# Side-chain replacements in a minibinder against an Enterobacterales lysis protein

Target, a lysis protein from Enterobacterales: MLSPSVIATVSLAVAVIDRIFFQRKQVIILNIGDSTDRGRAMAFPVMFKNKVHPLKGALIEYWLRDTNNPTTVINGKARTLDISKKGVNEEYLLIDKKYLTSGAWELHVRVTHGNCRWNPLYRLFPVQSHRQKSYSIQVGDK

Starting binder, 85 residues: QSPEERAFERDGRDTPRSVLAHAPLRARLYREARRHGLYPEILPGYEPGEILFSFRDPEAARAFKAIYLPIGAEYEARERRRNGQ

Modelled complex:
Amino acid sequence: MLSPSVIATVSLAVAVIDRIFFQRKQVIILNIGDSTDRGRAMAFPVMFKNKVHPLKGALIEYWLRDTNNPTTVINGKARTLDISKKGVNEEYLLIDKKYLTSGAWELHVRVTHGNCRWNPLYRLFPVQSHRQKSYSIQVGDK
Amino acid sequence: QSPEERAFERDGRDTPRSVLAHAPLRARLYREARRHGLYPEILPGYEPGEILFSFRDPEAARAFKAIYLPIGAEYEARERRRNGQ
């Protein structure tokens, strides 16, 4: 019979190997769609796949970066996503048109989560999925 | 009306305009901003070595960007020389 300390050491090593090398992502960003004008805001559809059900507490961050002037950023409000449905899901990310100017922009979307039933290290060291898409945006007369 | 759109309308302008700057310049840029009557909110950037100077007023963001551009360019030139040696 193995000692408790040997069992704990082996379990920790397996958890570390899993987190470092397998990096199991339960949410994958599939696509970022074309923008739509929603009056006060531009809406950016993001499609993602949830591999496990349910997923709670995923953090979605998004920002627009000016392609021709990369120091200019419009940062979106980070949101917690609770994904109750396995499979493909769609969310709309909103950017206030007050801050947006006409030109070439690059939308960045990043989802961070730590959900893993079997490995608690994911809670301490969450995994991320990141995707970007370029846009040519026209805002009113400018 | 999607729930996201109602939340956006209710909560308002949570997508401020920011200037993405080099983190080592934080103190210098904050001092220069204050000299010009600008009071940025400092937020973490998205990658290591990045920091955001965020403004609710787009005109304040434009004014700060004019302050940043020469300072950032100087810093970038120094970093290139250091790394190229």

The site centres on the target stretch T71 to K77. Binder strand 1 runs alongside it, with P16, S18 and L20 making backbone hydrogen bonds to target N75, V73 and T71, respectively. Binder helix 1 lies over target A41 and L94, near the loop arginines R38 and R40. Target Y99 meets binder R17, R56 and P58, while target W63 meets binder Y46.

All structures and binding effects here are model predictions, so experiments might show something different. Each mutant is built from and compared with the parent, the best design up to that point.

## Strand 1 and the loop leading into it

As a result of T15M+Y68S, predicted affinity toward the target drops, and the parent stays. In the parent, loop residue T15 rests against target G76 and I95 and hydrogen-bonds to the backbone of target D96, while Y68 in helix 3 only grazes target T71. The mutant cannot be placed reliably on the target, so its contacts are unknown and neither replacement can be singled out.

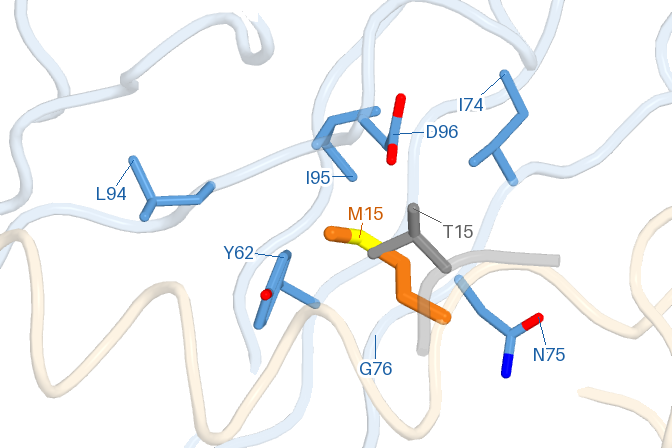
T15M near target G76, I95 and D96, with the old side chain in gray, the new one in orange and target residues in blue. In every panel, a dashed line is a polar contact in that particular model; some don't hold up in repeat predictions, and the text doesn't count them.

L20F in the binder, compared with the parent, produces far looser predicted binding and is dropped. L20 pairs its backbone with target T71 and leans against the same residue. With phenylalanine, no dependable binding arrangement emerges. The larger, rigid ring may not fit at this end of the strand pairing.

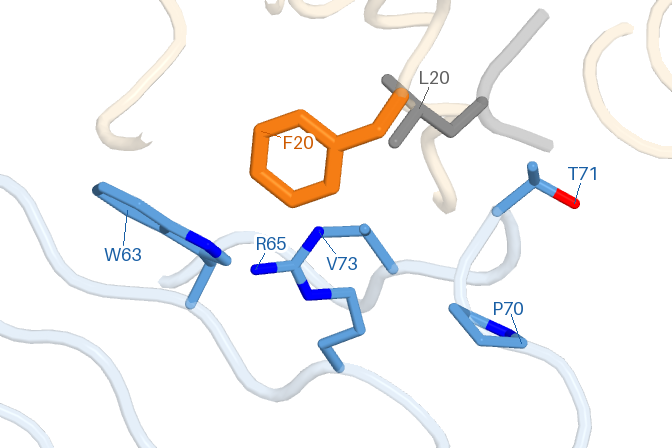
L20F with target W63, R65, P70, T71 and V73.

Taken alone, R17M is predicted to bind more tightly than the parent, and it becomes the new parent. R17 in strand 1 lies against target Y99 and hydrogen-bonds to its backbone. Methionine keeps the packing and gives up the bond. Binder L52 also loses its packing with target V73, and binder K65 its bond to target N69. An improvement despite these losses suggests that an uncharged, flexible chain suits the surface beside the tyrosine.

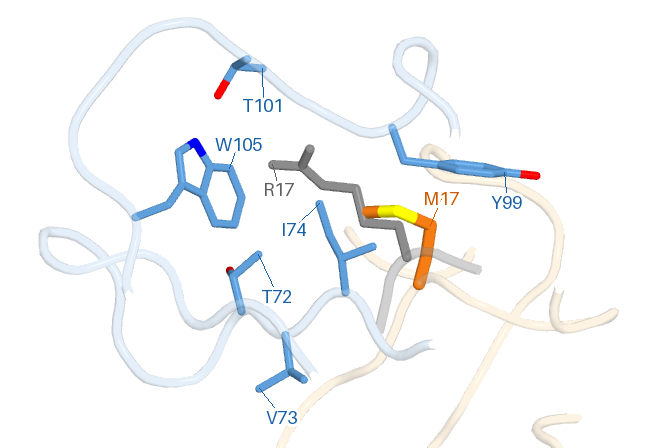
R17M with target T72, V73, I74, Y99 and W105.

With T15S, a great deal of predicted affinity is lost, so threonine stays. In this parent T15 only brushes target N75, and serine makes similarly faint contact with target I74, N75, G76, D96 and Y99. Binder K65 regains its bond to target N69. The contacts do not explain so large a loss, though threonine's branched side chain may help shape the loop.

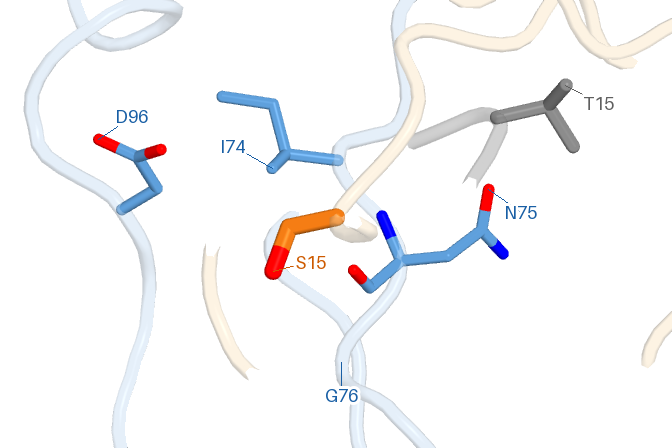
T15S, with the old binder laid onto the new pose, beside target I74, N75, G76 and D96.

## Helix 1 and the start of strand 1

Compared with the parent, E4L produces much looser modelled binding and is set aside. E4 in helix 1 forms a salt bridge with target R38. Leucine trades this for packing against target R38 and Y92. Elsewhere, binder R10 gains a salt bridge with target E91, and binder F8 loses contact with target D96. In this setting, the new packing apparently fails to repay what is lost.

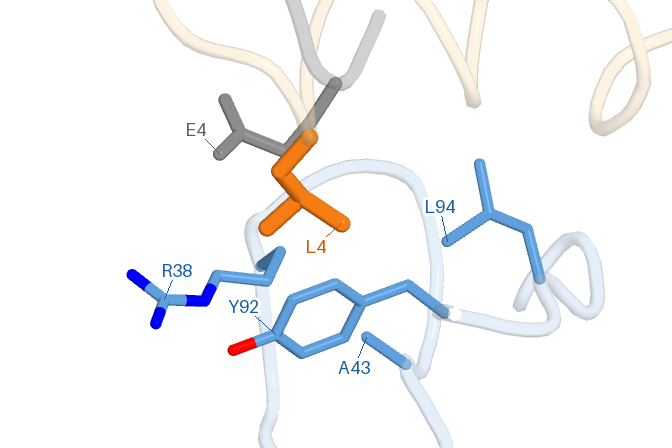
E4L with target R38, A43, Y92 and L94.

The E4L+P16R mutant is expected to bind far more tightly than the parent, and both replacements are carried forward. L4 again gives up the salt bridge, but now reaches target A43 and L94 as well as R38 and Y92. R16 keeps the backbone bond to target N75 and loses proline's contact with target Y99. In the preceding loop, binder D14 gains packing with target K77, while T15 settles against target D96 and bonds through its backbone to target Y99.

Since E4L alone fares badly, P16R makes the difference when leucine is present, although it is not tested by itself. Removing proline's backbone constraint may let the loop and helix shift, seating L4 more fully on the hydrophobic patch.

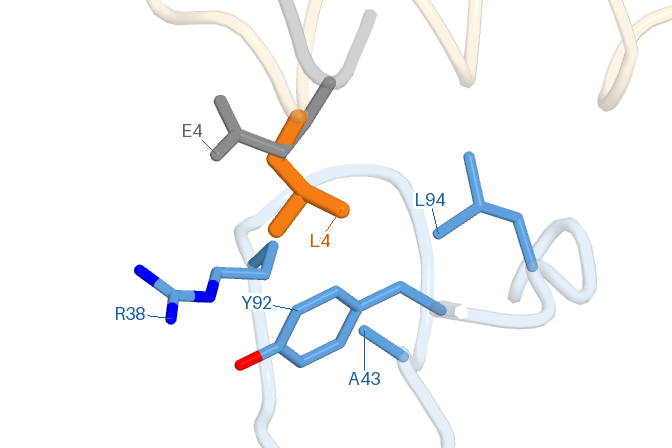
E4L in the E4L+P16R mutant, with target R38, A43, Y92 and L94.

As a result of F8L, predicted affinity is neither gained nor lost, and the parent keeps F8. The ring, on helix 1, spans target R40, A41, L94 and D96, whereas leucine only just reaches L94. The broad aromatic contact seems to contribute less than its extent suggests.

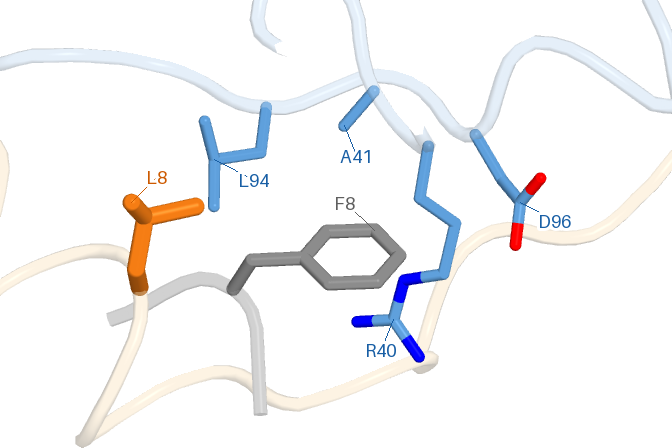
F8L with target R40, A41, L94 and D96.

## The paired strands and their flanks

L52Y in binder strand 3 produces looser predicted binding than the parent and is not kept. L52 hardly reaches target V73, while tyrosine sits against it. Binder E9 gains a salt bridge with target R40, and binder Y46 gains a hydrogen bond to target N75 and packing with target R110. These added contacts do not account for the decline, which may reflect the cost of fitting a larger, more polar ring.

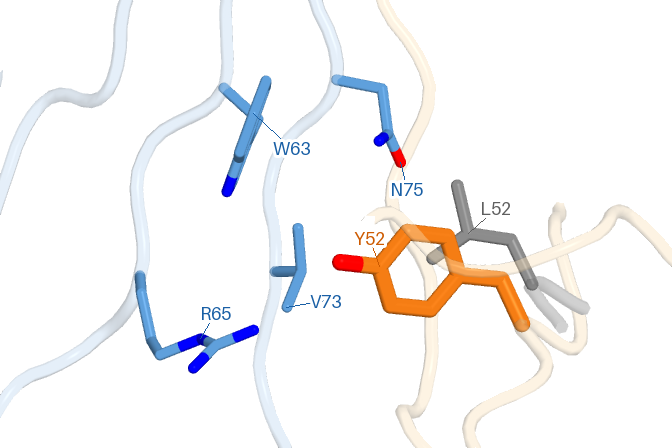
L52Y with target W63, R65, V73 and N75.

By prediction, F8L+R16F may well bind as tightly as the parent, which stays. L8 retains only target L94 from the patch that F8 covers, and F16 makes the same backbone bond to target N75 as arginine. Binder Y46 picks up contact with target V73 and a hydrogen bond to target N75. As F8L is also neutral alone, position 16 appears not to need a positive charge.

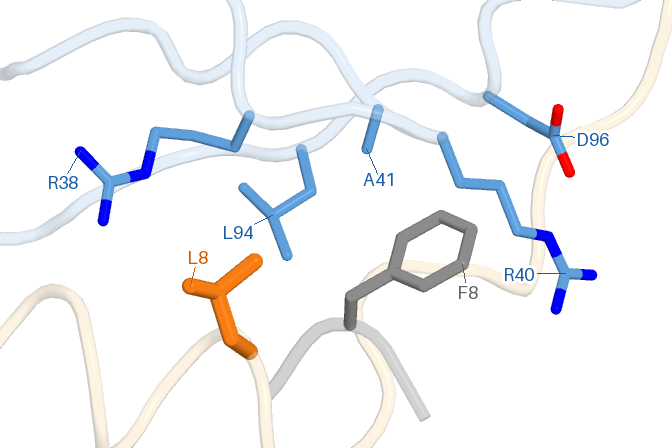
F8L in the F8L+R16F mutant, with target R38, R40, A41, L94 and D96.

With M17V, computed affinity falls, and methionine is retained. Both side chains lie against target Y99, and binder Y46 gains contact with target V73, so no lost interaction explains the result. Short, branched valine may follow the tyrosine surface less closely than methionine can.

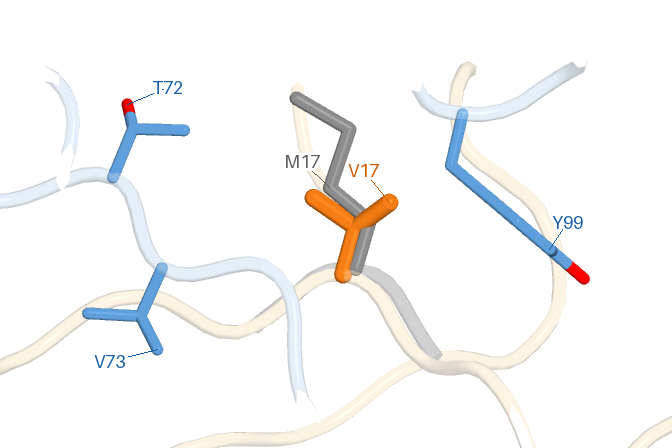
M17V with target T72, V73 and Y99.

S18M+Y46T, compared with the parent, produces far looser predicted binding and is discarded. M18 keeps the backbone pairing with target V73 and presses against V73 and N75, but loses serine's hydrogen bond to N75. Binder Y46, in a loop, rests on target W63 and bonds through its backbone to target R110, whereas threonine finds no lasting contact.

Binder T15 also loses its bond and packing with target D96, while binder P58 and R62 gain contacts with target K98. Losing either the small polar side chain or the aromatic one could be costly, and this mutant cannot separate them.

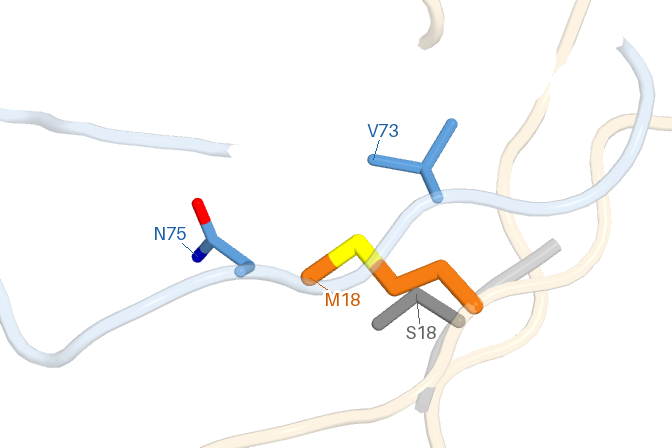
S18M in the S18M+Y46T mutant, with target V73 and N75.

The D14L+R16F mutant is expected to bind about as tightly as the parent and is not adopted. Loop residue D14 forms a salt bridge with target K77, while leucine merely skims target G76. F16 keeps the backbone bond to target N75 and now lies along K77. Binder A7 gains contact with target Y92, and binder R10 meets target R79 and forms a salt bridge with target E91. Binder T15 loses packing with target D96 and Y99. The D14 salt bridge may be dispensable, or the new contacts may offset its loss.

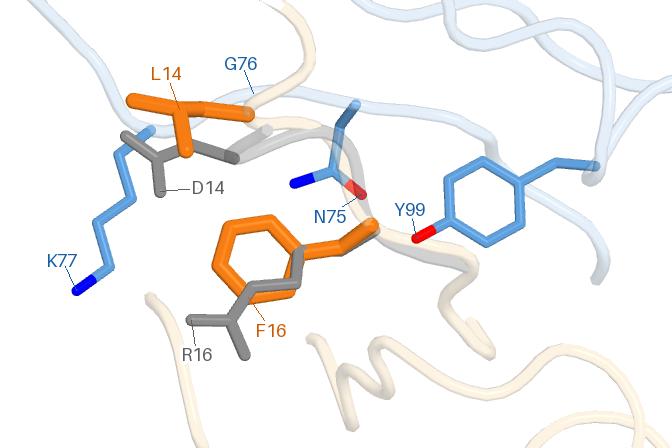
D14L+R16F with target N75, G76, K77 and Y99.

## Around target Y99 and R79

R56K leaves predicted affinity essentially unchanged, and the parent stands. This binder loop position hydrogen-bonds to target Y99 through its backbone, before and after. Lysine also preserves the positive charge, which may help explain the tolerance.

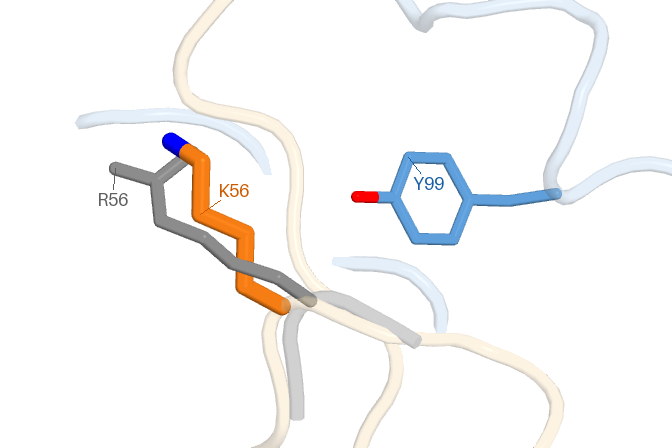
R56K with target Y99.

A7Y in helix 1 produces modelled binding equivalent to the parent's, so alanine stays. A7 lightly touches target L94, and tyrosine just as lightly touches target R79, which binder D11 now also lies against. The ring probably buries too little surface to matter.

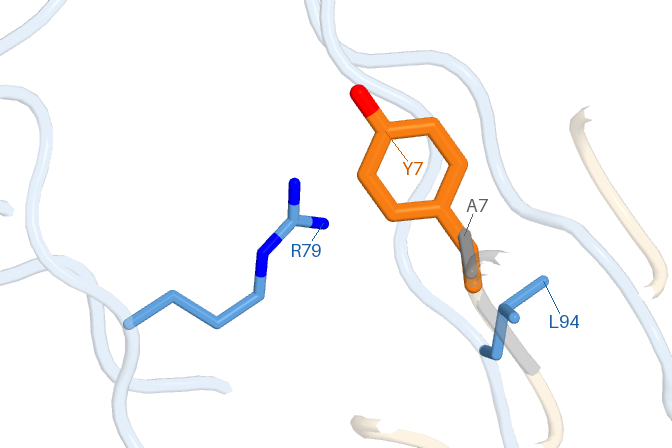
A7Y with target R79 and L94.

## The middle of strand 1 and the aromatic contacts

Taken alone, S18T is predicted to bind far less tightly than the parent and is dropped. Threonine preserves both the backbone pairing with target V73 and the hydrogen bond to target N75. It adds packing against V73, and binder M17 gains contact with target T72. No bond is lost, so the cause is uncertain, but the extra methyl may crowd the paired strands. That reading also fits the poor result of the mutant carrying S18M.

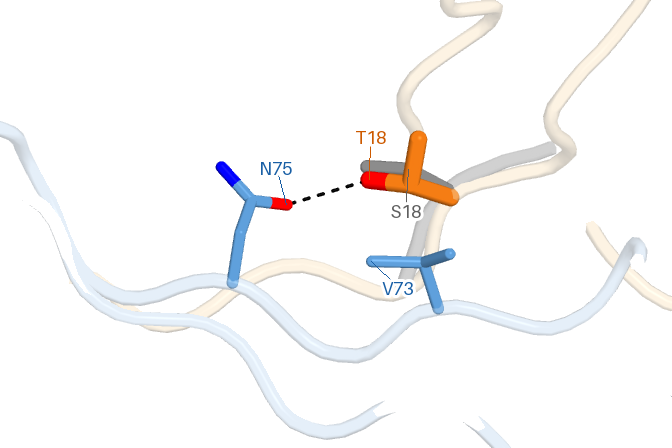
S18T with target V73 and N75.

As a result of F8W+Y46H, computed affinity neither rises nor falls appreciably, and the parent is kept. W8 covers target A41, L94 and D96 but no longer R40. H46 retains the packing with target W63 and the backbone bond to target R110, and binder S18 gains packing with target V73. At least in combination, other aromatic rings seem able to fill both roles.

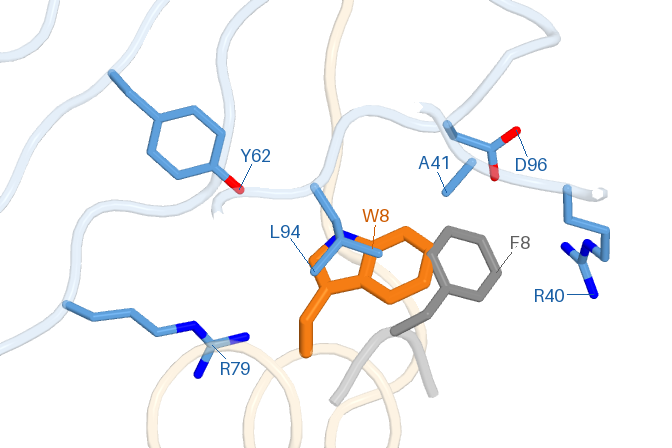
F8W in the F8W+Y46H mutant, with target R40, A41, R79, L94 and D96.

## The whole interface

The best design carries E4L+P16R+R17M. It is predicted to bind far more tightly than the starting binder, with a confidently modelled interface.

Final binder: QSPLERAFERDGRDTRMSVLAHAPLRARLYREARRHGLYPEILPGYEPGEILFSFRDPEAARAFKAIYLPIGAEYEARERRRNGQ

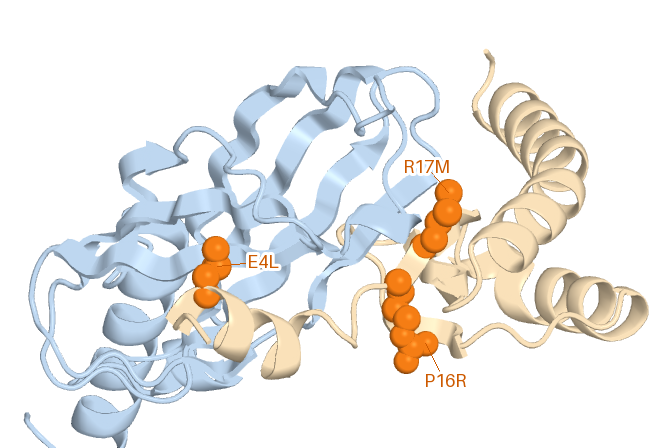
The final complex, with the target in pale blue, the binder in pale orange and the side chains changed by E4L+P16R+R17M as orange spheres.

The predictions favor a binder strand that pairs with target T71, V73 and N75. Along it, they prefer small, polar serine at binder position 18, leucine at 20, and flexible, hydrophobic methionine at 17 against target Y99. Threonine is favored at 15, beside target D96. Leucine at 4 suits the patch formed by target A43, Y92 and L94 when P16 is replaced as well, and either arginine or phenylalanine appears to serve at 16.

Binder position 8 accepts hydrophobic side chains of several sizes, position 46 holds its contact with target W63 as tyrosine or histidine, and positions 7 and 56 tolerate the replacements tried. The predictions disfavor extra bulk at 18, aromatic rings at 20 or 52, serine at 15, valine at 17, and leucine at 4 while proline remains at 16.